# Mutating a minibinder against the Argonaute-2 PAZ domain

The target is the PAZ domain of human protein argonaute-2.

Target sequence: PVIEFVCEVLDFKSIEEQQKPLTDSQRVKFTKEIKGLKVEITHCGQMKRKYRVCNVTRRPASHQTFPLQQESGQTVECTVAQYFKDRHKLVLRYPHLPCLQVGQEQKHTYLPLEVCNIVA

Starting binder sequence: SDERRLRRYIRELRRIDPRNPRRARRELRRIVRELRRAARRLARRDMRLAIRYLKEFIILFQRLFGDDNEDLKNRVFDVLFKYFPP

A model of the two together, with the target as the first chain:
């Protein structure tokens, strides 16, 4: 799990030690270690997709936004945390942590750390 | 209709013979191309229904092929995730 990886990289005994957003130094260190790795999503039931990590967001999941296409065809900006709550029915445990940016940068795919596992 | 096409492509996926990998991949490539087109057309009229068929297709794809042909599975995910982001 990516959450365990964060703990290993930043020398946390458990993720519960970090109740605040990561410092810039912590985020840069984590980014260097996870960039380029493959992750698999865990929150879509039987559907499993793998992505390559291209970046880590500066903003936490509570504030990171992405463009969401609605049923009307309209696009609105939505935070990652709100999207997961509303659409995936998943209240993030760690909304203060950054997201992984995965796949093609222009698609703005941001995943909370808690829904990602590192894979081979 | 596009809904009938999507049902047909799911049936065709189920019928692919995995014993000849080259032929299976050729058939799969065609099915994925046509499914993506029909799903996009359906999504303009009924996004939720298109999402339902895309999910059904992906789940079946994974059951039948596991990690094989992941590039083709990802092309279907691309359509699904346009309408239902991960």
């Amino acid at each position: 799990p990516v959450i365990e990886f964060v703990c290993e990289v930043l020398d946390f005994k458990s993720i519960e030690e970090q109740q605040k957003p990561l410092t810039d130094s912590q985020r840069v260190k984590f980014t260097k270690e996870i960039k380029g790795l493959k992750v698999e999503i865990t929150h879509c039931g039987q559907m499993k997709r793998k992505y390559r990590v291209c970046n880590v967001t500066r903003r936490p999941a509570s504030h990171q936004t992405f463009p969401l296409q609605q049923e009307s065809g309209q696009t609105v900006e939505c935070t990652v945390a709100q999207y997961f709550k509303d659409r995936h029915k998943l209240v993030l445990r760690y909304p203060h942590l950054p997201c992984l940016q995965v796949g093609q940068e222009q698609k703005h795919t941001y995943l909370p750390l808690e829904v990602c596992n590192i894979v081979a | 209709s596009d809904e009938r096409r999507l049902r047909r492509y799911i049936r065709e996926l189920r019928r692919i013979d995995p014993r000849n990998p080259r032929r299976a991949r050729r058939e799969l490539r065609r099915i994925v191309r046509e499914l993506r087109r029909a799903a996009r057309r359906l999504a303009r009229r009924d996004m939720r229904l298109a999402i339902r068929y895309l999910k059904e297709f992906i789940i079946l794809f994974q059951r039948l092929f596991g990690d094989d042909n992941e590039d083709l599975k990802n092309r279907v995910f691309d359509v699904l995730f346009k309408y239902f982001p991960p």

Every structure and outcome here is a computed view of the interface, not a lab measurement.

## Helices 3 and 4 and the C-terminal tail

Step 1 is L80W, and it gets flagged for a large predicted loss of affinity against the template, meaning the best design so far (here, the starting one). Binder Leu80 sits on helix 4 and rests against target Met47. With tryptophan there, the binder cannot be placed reliably, so there are no new contacts to read. The indole may simply be too bulky for the spot. Leu80 stays.

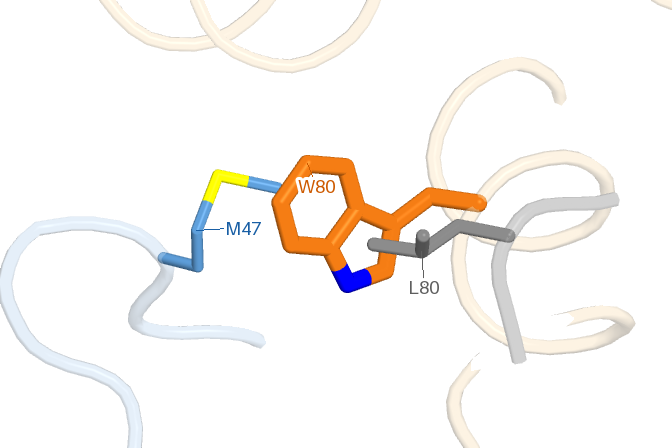
L80W beside target Met47, with the old side chain in gray, the new one in orange and the target in blue. Throughout, dashed lines are the polar contacts of just the one model drawn; only those that persist from model to model count as bonds in the text.

The thing to know about step 2, F84Q, is that it leaves predicted binding about where it was. Phe84, in the binder's tail loop, lies against target Arg87 and His88. Glutamine keeps only Arg87, and binder Pro85 loses its backbone hydrogen bond to target His88. Possibly offsetting that, binder Asp67 gains a salt bridge to target Lys50, and binder Asn74 a hydrogen bond to target Arg49. The template is unchanged.

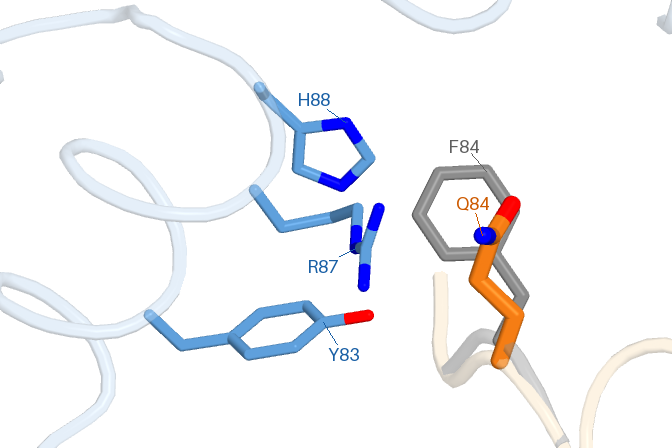
F84Q with target Tyr83, Arg87 and His88.

In step 3, modeling suggests that I59Y costs the binder affinity. Both side chains touch target Gln46 and Met47 from helix 3, so the differences lie elsewhere. Binder Gln62 comes off target Met47, and binder Lys73 loses its hydrogen bond to the backbone of target Lys48, although the binder's own Met47 picks up target Gln70. The larger ring plausibly disturbs the fit against this target loop. Ile59 stays.

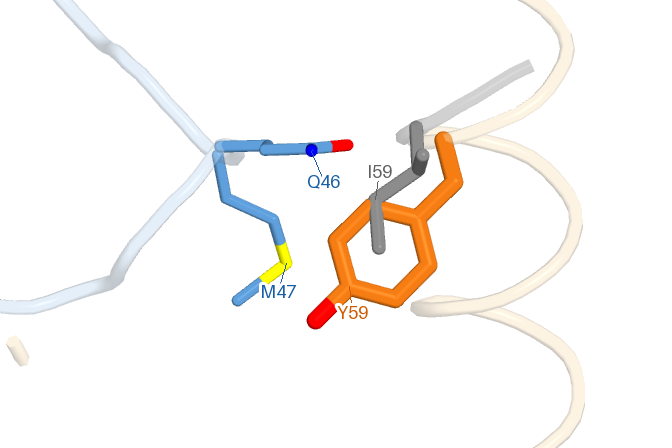
I59Y with target Gln46 and Met47.

Relative to the template, F81Y in step 4 makes the predicted interaction much weaker. Binder Phe81, on helix 4, leans on target Arg49 and Tyr51, whereas tyrosine only grazes them and target Ile41. Hydrogen bonds from binder Lys73 and Pro85 go, and binder Lys55 ends up near the like-charged target Arg87. New polar contacts to target Gln46 and Lys50 do not rescue it. The added hydroxyl may make the side chain too long to seat properly, and the mutation is dropped.

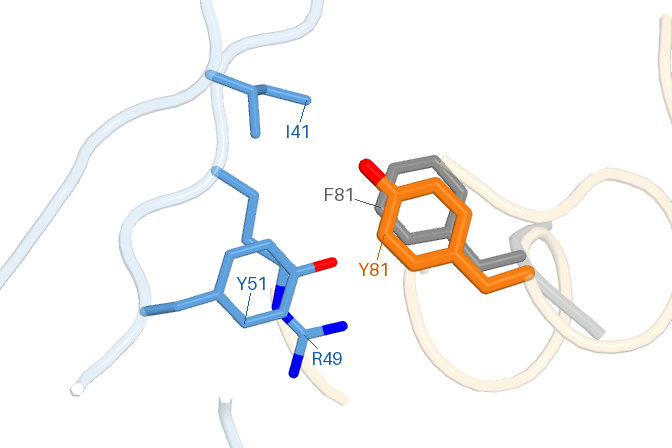
F81Y with target Ile41, Arg49 and Tyr51.

The step 5 variant, M47H, has a computed affinity similar to the template's. This is the binder's Met47, on helix 3, and histidine touches target Glu71 just as methionine does. Binder Asp67 and Glu70 gain salt bridges to target Lys50, while binder Asp78 loses its bridge to target Lys107 and binder Arg48 leaves target Glu71. That looks like an even trade, and the template keeps methionine.

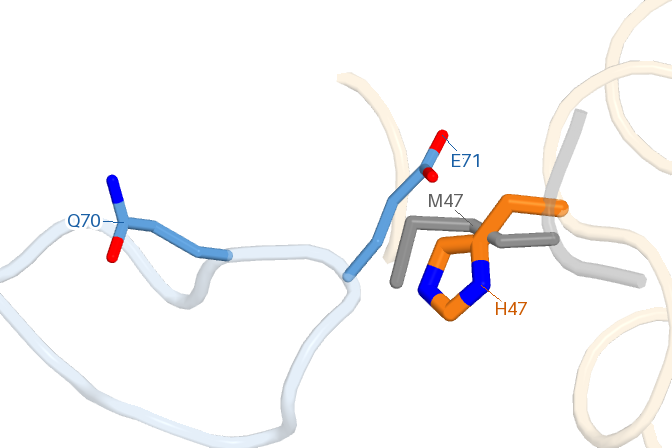
Binder mutation M47H with target Gln70 and Glu71.

## Around target Arg49, Tyr51 and Arg87

Step 6, F81E, gets flagged for a predicted gain in affinity. Glutamate keeps the contact that phenylalanine makes with target Arg49 and Tyr51, and adds a salt bridge to the arginine and a hydrogen bond to the tyrosine. In the tail, binder Pro86 gains contact with target Tyr51 and gives up a backbone hydrogen bond to target His43.

The likely lesson is that a site occupied by an aromatic ring need not be a greasy one. Arginine and tyrosine both offer polar groups that a carboxylate can hydrogen-bond with. F81E goes into the template.

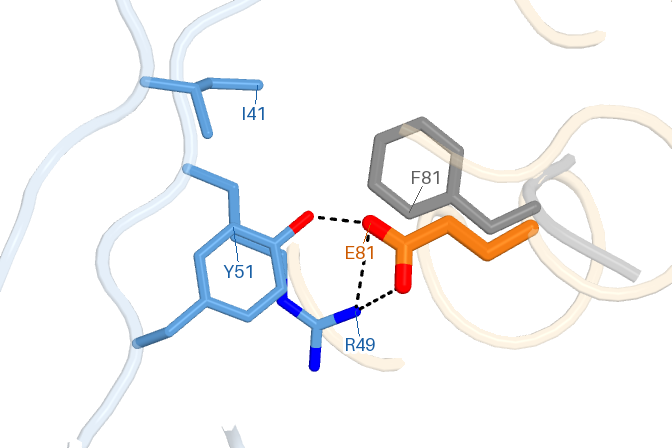
F81E with target Ile41, Arg49 and Tyr51.

What to know about step 7, F84E, is that the modeled interaction is about as strong as before. Glutamate stays against target Arg87 and forms a salt bridge with it. However, the side chain no longer touches target His88, binder Pro85 loses its hydrogen bond to that histidine, and binder Lys55 comes close to the same arginine. These costs may cancel the new charge pair, and the mutation is not kept.

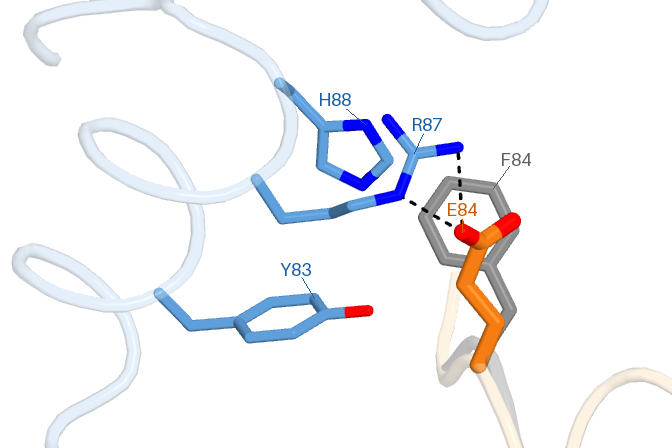
F84E with target Tyr83, Arg87 and His88.

## Helix 4 along target Lys48 and Arg49

For step 8, modeling suggests that the binder retains its affinity with K73R. Binder Lys73 donates a hydrogen bond to the backbone of target Lys48. Arginine hardly reaches that residue, and binder Phe77 loses touch with it too. The contacts do not explain why this comes at no clear cost. Lys73 stays.

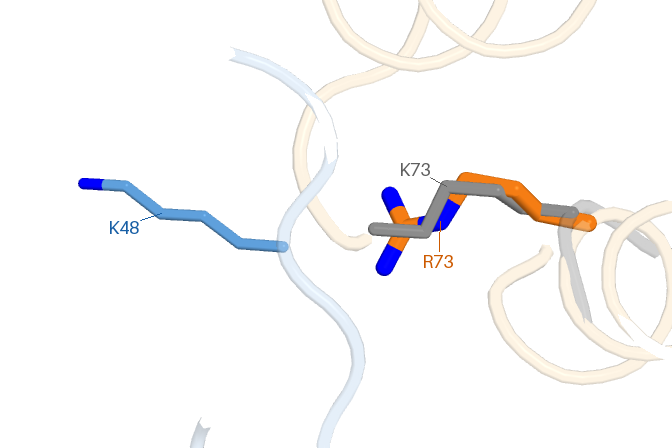
K73R with target Lys48.

Compared with the template, N74W in step 9 is predicted to bind more weakly. Tryptophan lies against target Arg49 as asparagine does, but its surroundings suffer. Binder Gln62 loses its hydrogen bond to the backbone of target Lys48, binder Phe77 comes off that lysine, and binder Asp78 loses its salt bridge to target Lys107. The extra bulk probably shifts the helices against the target, so Asn74 stays.

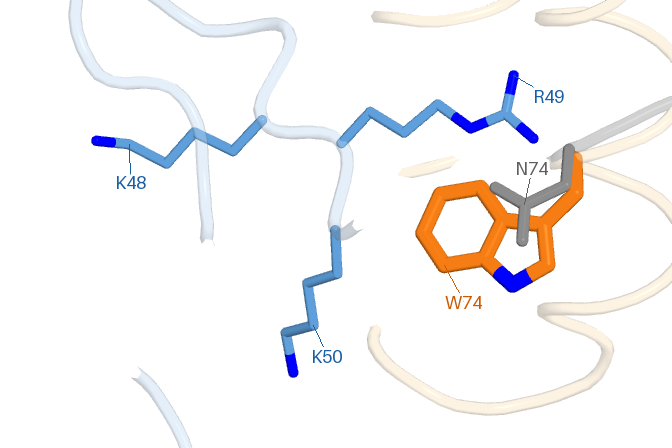
N74W with target Lys48, Arg49 and Lys50.

The step 10 variant, F77W, comes out slightly above the template in predicted affinity. Binder Phe77 covers target Met47, Lys48 and Arg49. Tryptophan keeps those, extends to target Ile41 and hydrogen-bonds to the backbone of target Lys48, presumably through the indole NH that phenylalanine lacks. Binder Glu81 fits less closely against target Arg49 but keeps the salt bridge, and binder Pro86 trades its contact with target Tyr51 for the hydrogen bond to target His43. The template becomes F77W/F81E.

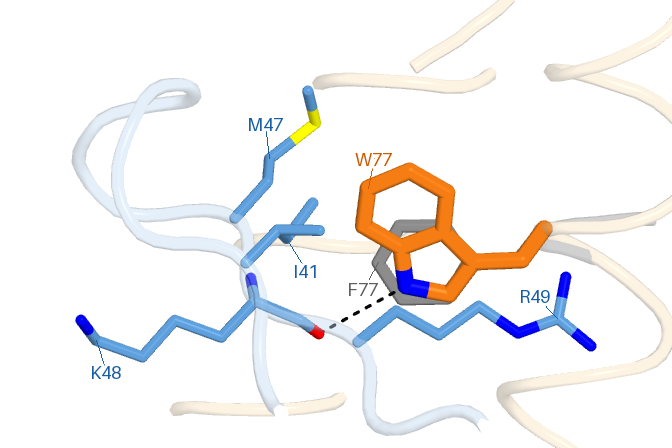
F77W with target Ile41, Met47, Lys48 and Arg49.

Step 11, W77Q, draws a flag for a predicted affinity loss. Of the tryptophan's target partners, glutamine keeps only Arg49, and the backbone hydrogen bond to Lys48 is gone. Binder Pro86 also loses its hydrogen bonds to target His43 and His88. Glutamine has an NH donor of its own, so a donor without a broad ring seems insufficient here. Trp77 stays.

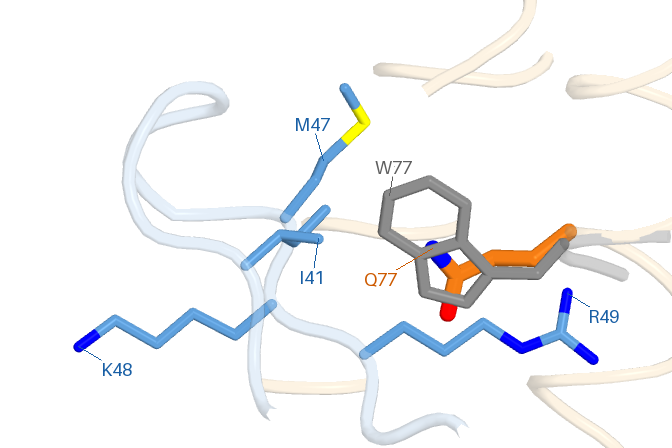
W77Q with target Ile41, Met47, Lys48 and Arg49.

## The tail and the helical face

The point of note in step 12, F84Q on the current template, is that it slightly strengthens the predicted interaction. The local picture repeats step 2: glutamine keeps target Arg87 and loses target His88, and the hydrogen bond from binder Pro85 to that histidine goes too. This time, though, binder Gln62 settles against target Met47 and Lys48. The small gain may therefore be indirect and depend on the mutations already present. The template becomes F77W/F81E/F84Q.

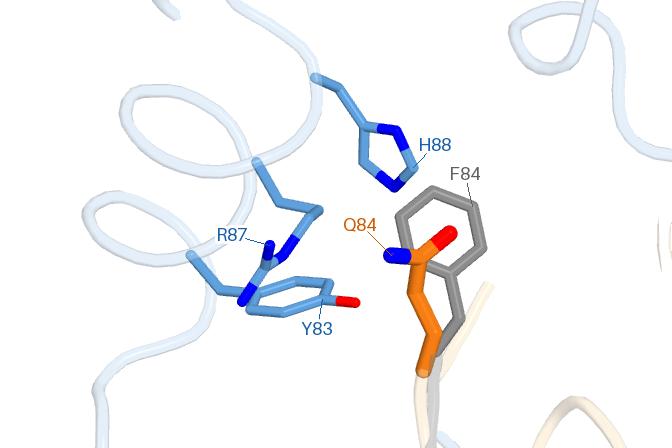
F84Q on the F77W/F81E template, with target Tyr83, Arg87 and His88.

In step 13, modeling suggests that the binder loses affinity on the reversion W77F. In this template Trp77 reaches target Cys44 as well as Ile41. Phenylalanine falls back to target Met47, Lys48 and Arg49, without the backbone hydrogen bond, and binder Gln62 loses its newly gained contacts. This agrees with step 10 in pointing to the indole's reach and its donor. Trp77 is retained.

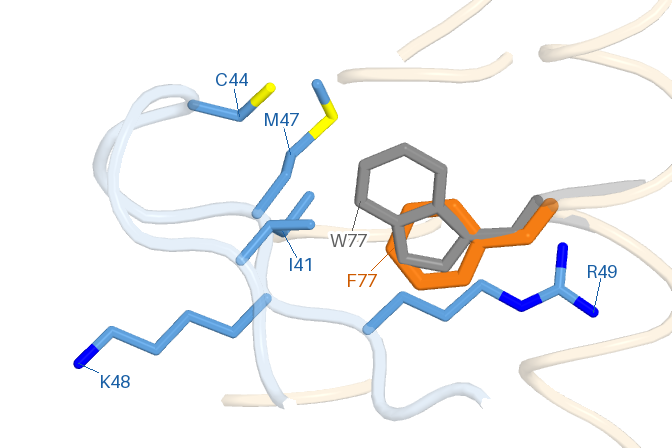
W77F with target Ile41, Cys44, Met47, Lys48 and Arg49.

Against the template, M47K in step 14 makes predicted binding neither clearly stronger nor weaker. Binder Met47 touches target Gln70 and Glu71. You might expect lysine to pair with that glutamate, but it only brushes target Gln69. Binder Arg48 also leaves target Glu71, while binder Glu70 meets target Lys50. As in step 5, the side chain here seems to matter little, and methionine stays.

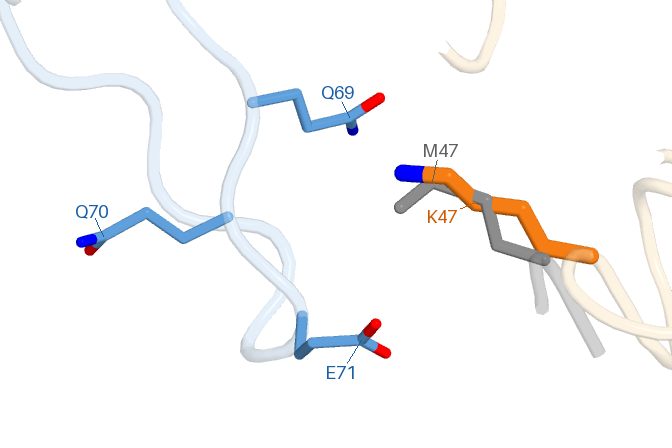
Binder mutation M47K with target Gln69, Gln70 and Glu71.

The step 15 variant, E81N, has lower computed affinity than the template. Asparagine hydrogen-bonds to target Arg49 and Tyr51, but it is shorter and neutral, and it lacks glutamate's salt bridge and close fit against the tyrosine. Binder Asp78 also loses its bridge to target Lys107. Charge and reach apparently count here, beyond polarity alone. Glu81 stays.

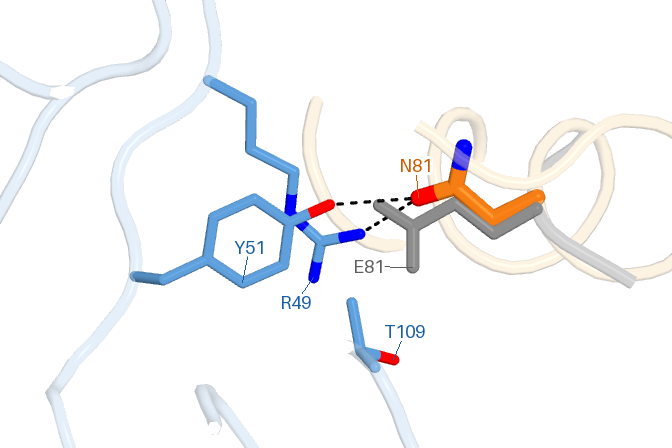
E81N with target Arg49, Tyr51 and Thr109.

## The whole interface

The best design overall is F77W/F81E/F84Q, which is predicted to bind far better than the starting binder and has a confidently modeled interface.

Final binder sequence: SDERRLRRYIRELRRIDPRNPRRARRELRRIVRELRRAARRLARRDMRLAIRYLKEFIILFQRLFGDDNEDLKNRVWDVLEKYQPP

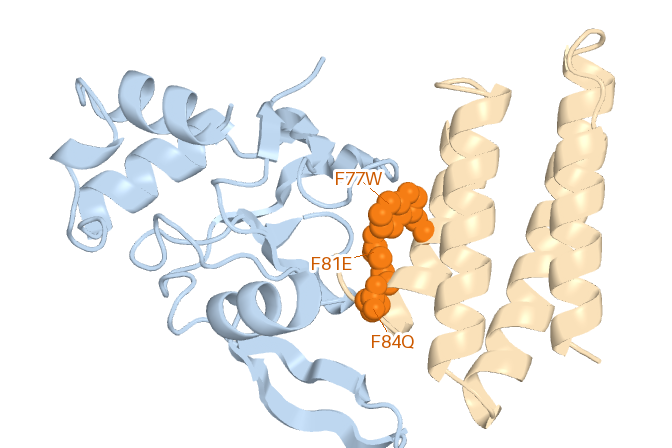
The final complex, with the target in pale blue, the binder in pale orange and the side chains changed by F77W/F81E/F84Q as orange spheres.

The predictions favor a binder that grips the target from Gln46 to Tyr51. At binder position 81 they prefer glutamate, which pairs with target Arg49 and hydrogen-bonds to target Tyr51. At position 77 they prefer tryptophan, which spreads over the target loop and bonds to its backbone. Around these, binder Ile59 and Leu80 supply aliphatic contact with target Met47, binder Gln62 bonds to the loop's backbone, and binder Asp78 pairs with target Arg49 and Lys107. The binder's Pro85 and Pro86 add nonpolar contact and backbone hydrogen bonds, although, like Gln62 and Asp78, they are untested by mutation.

Binder positions 47, 73 and 84 tolerate the replacements tried, with a slight, background-dependent edge for glutamine at 84. The predictions argue against the bulky aromatics tried at 59, 74 and especially 80, against tyrosine or asparagine at 81, and against trading the tryptophan at 77 for phenylalanine or glutamine.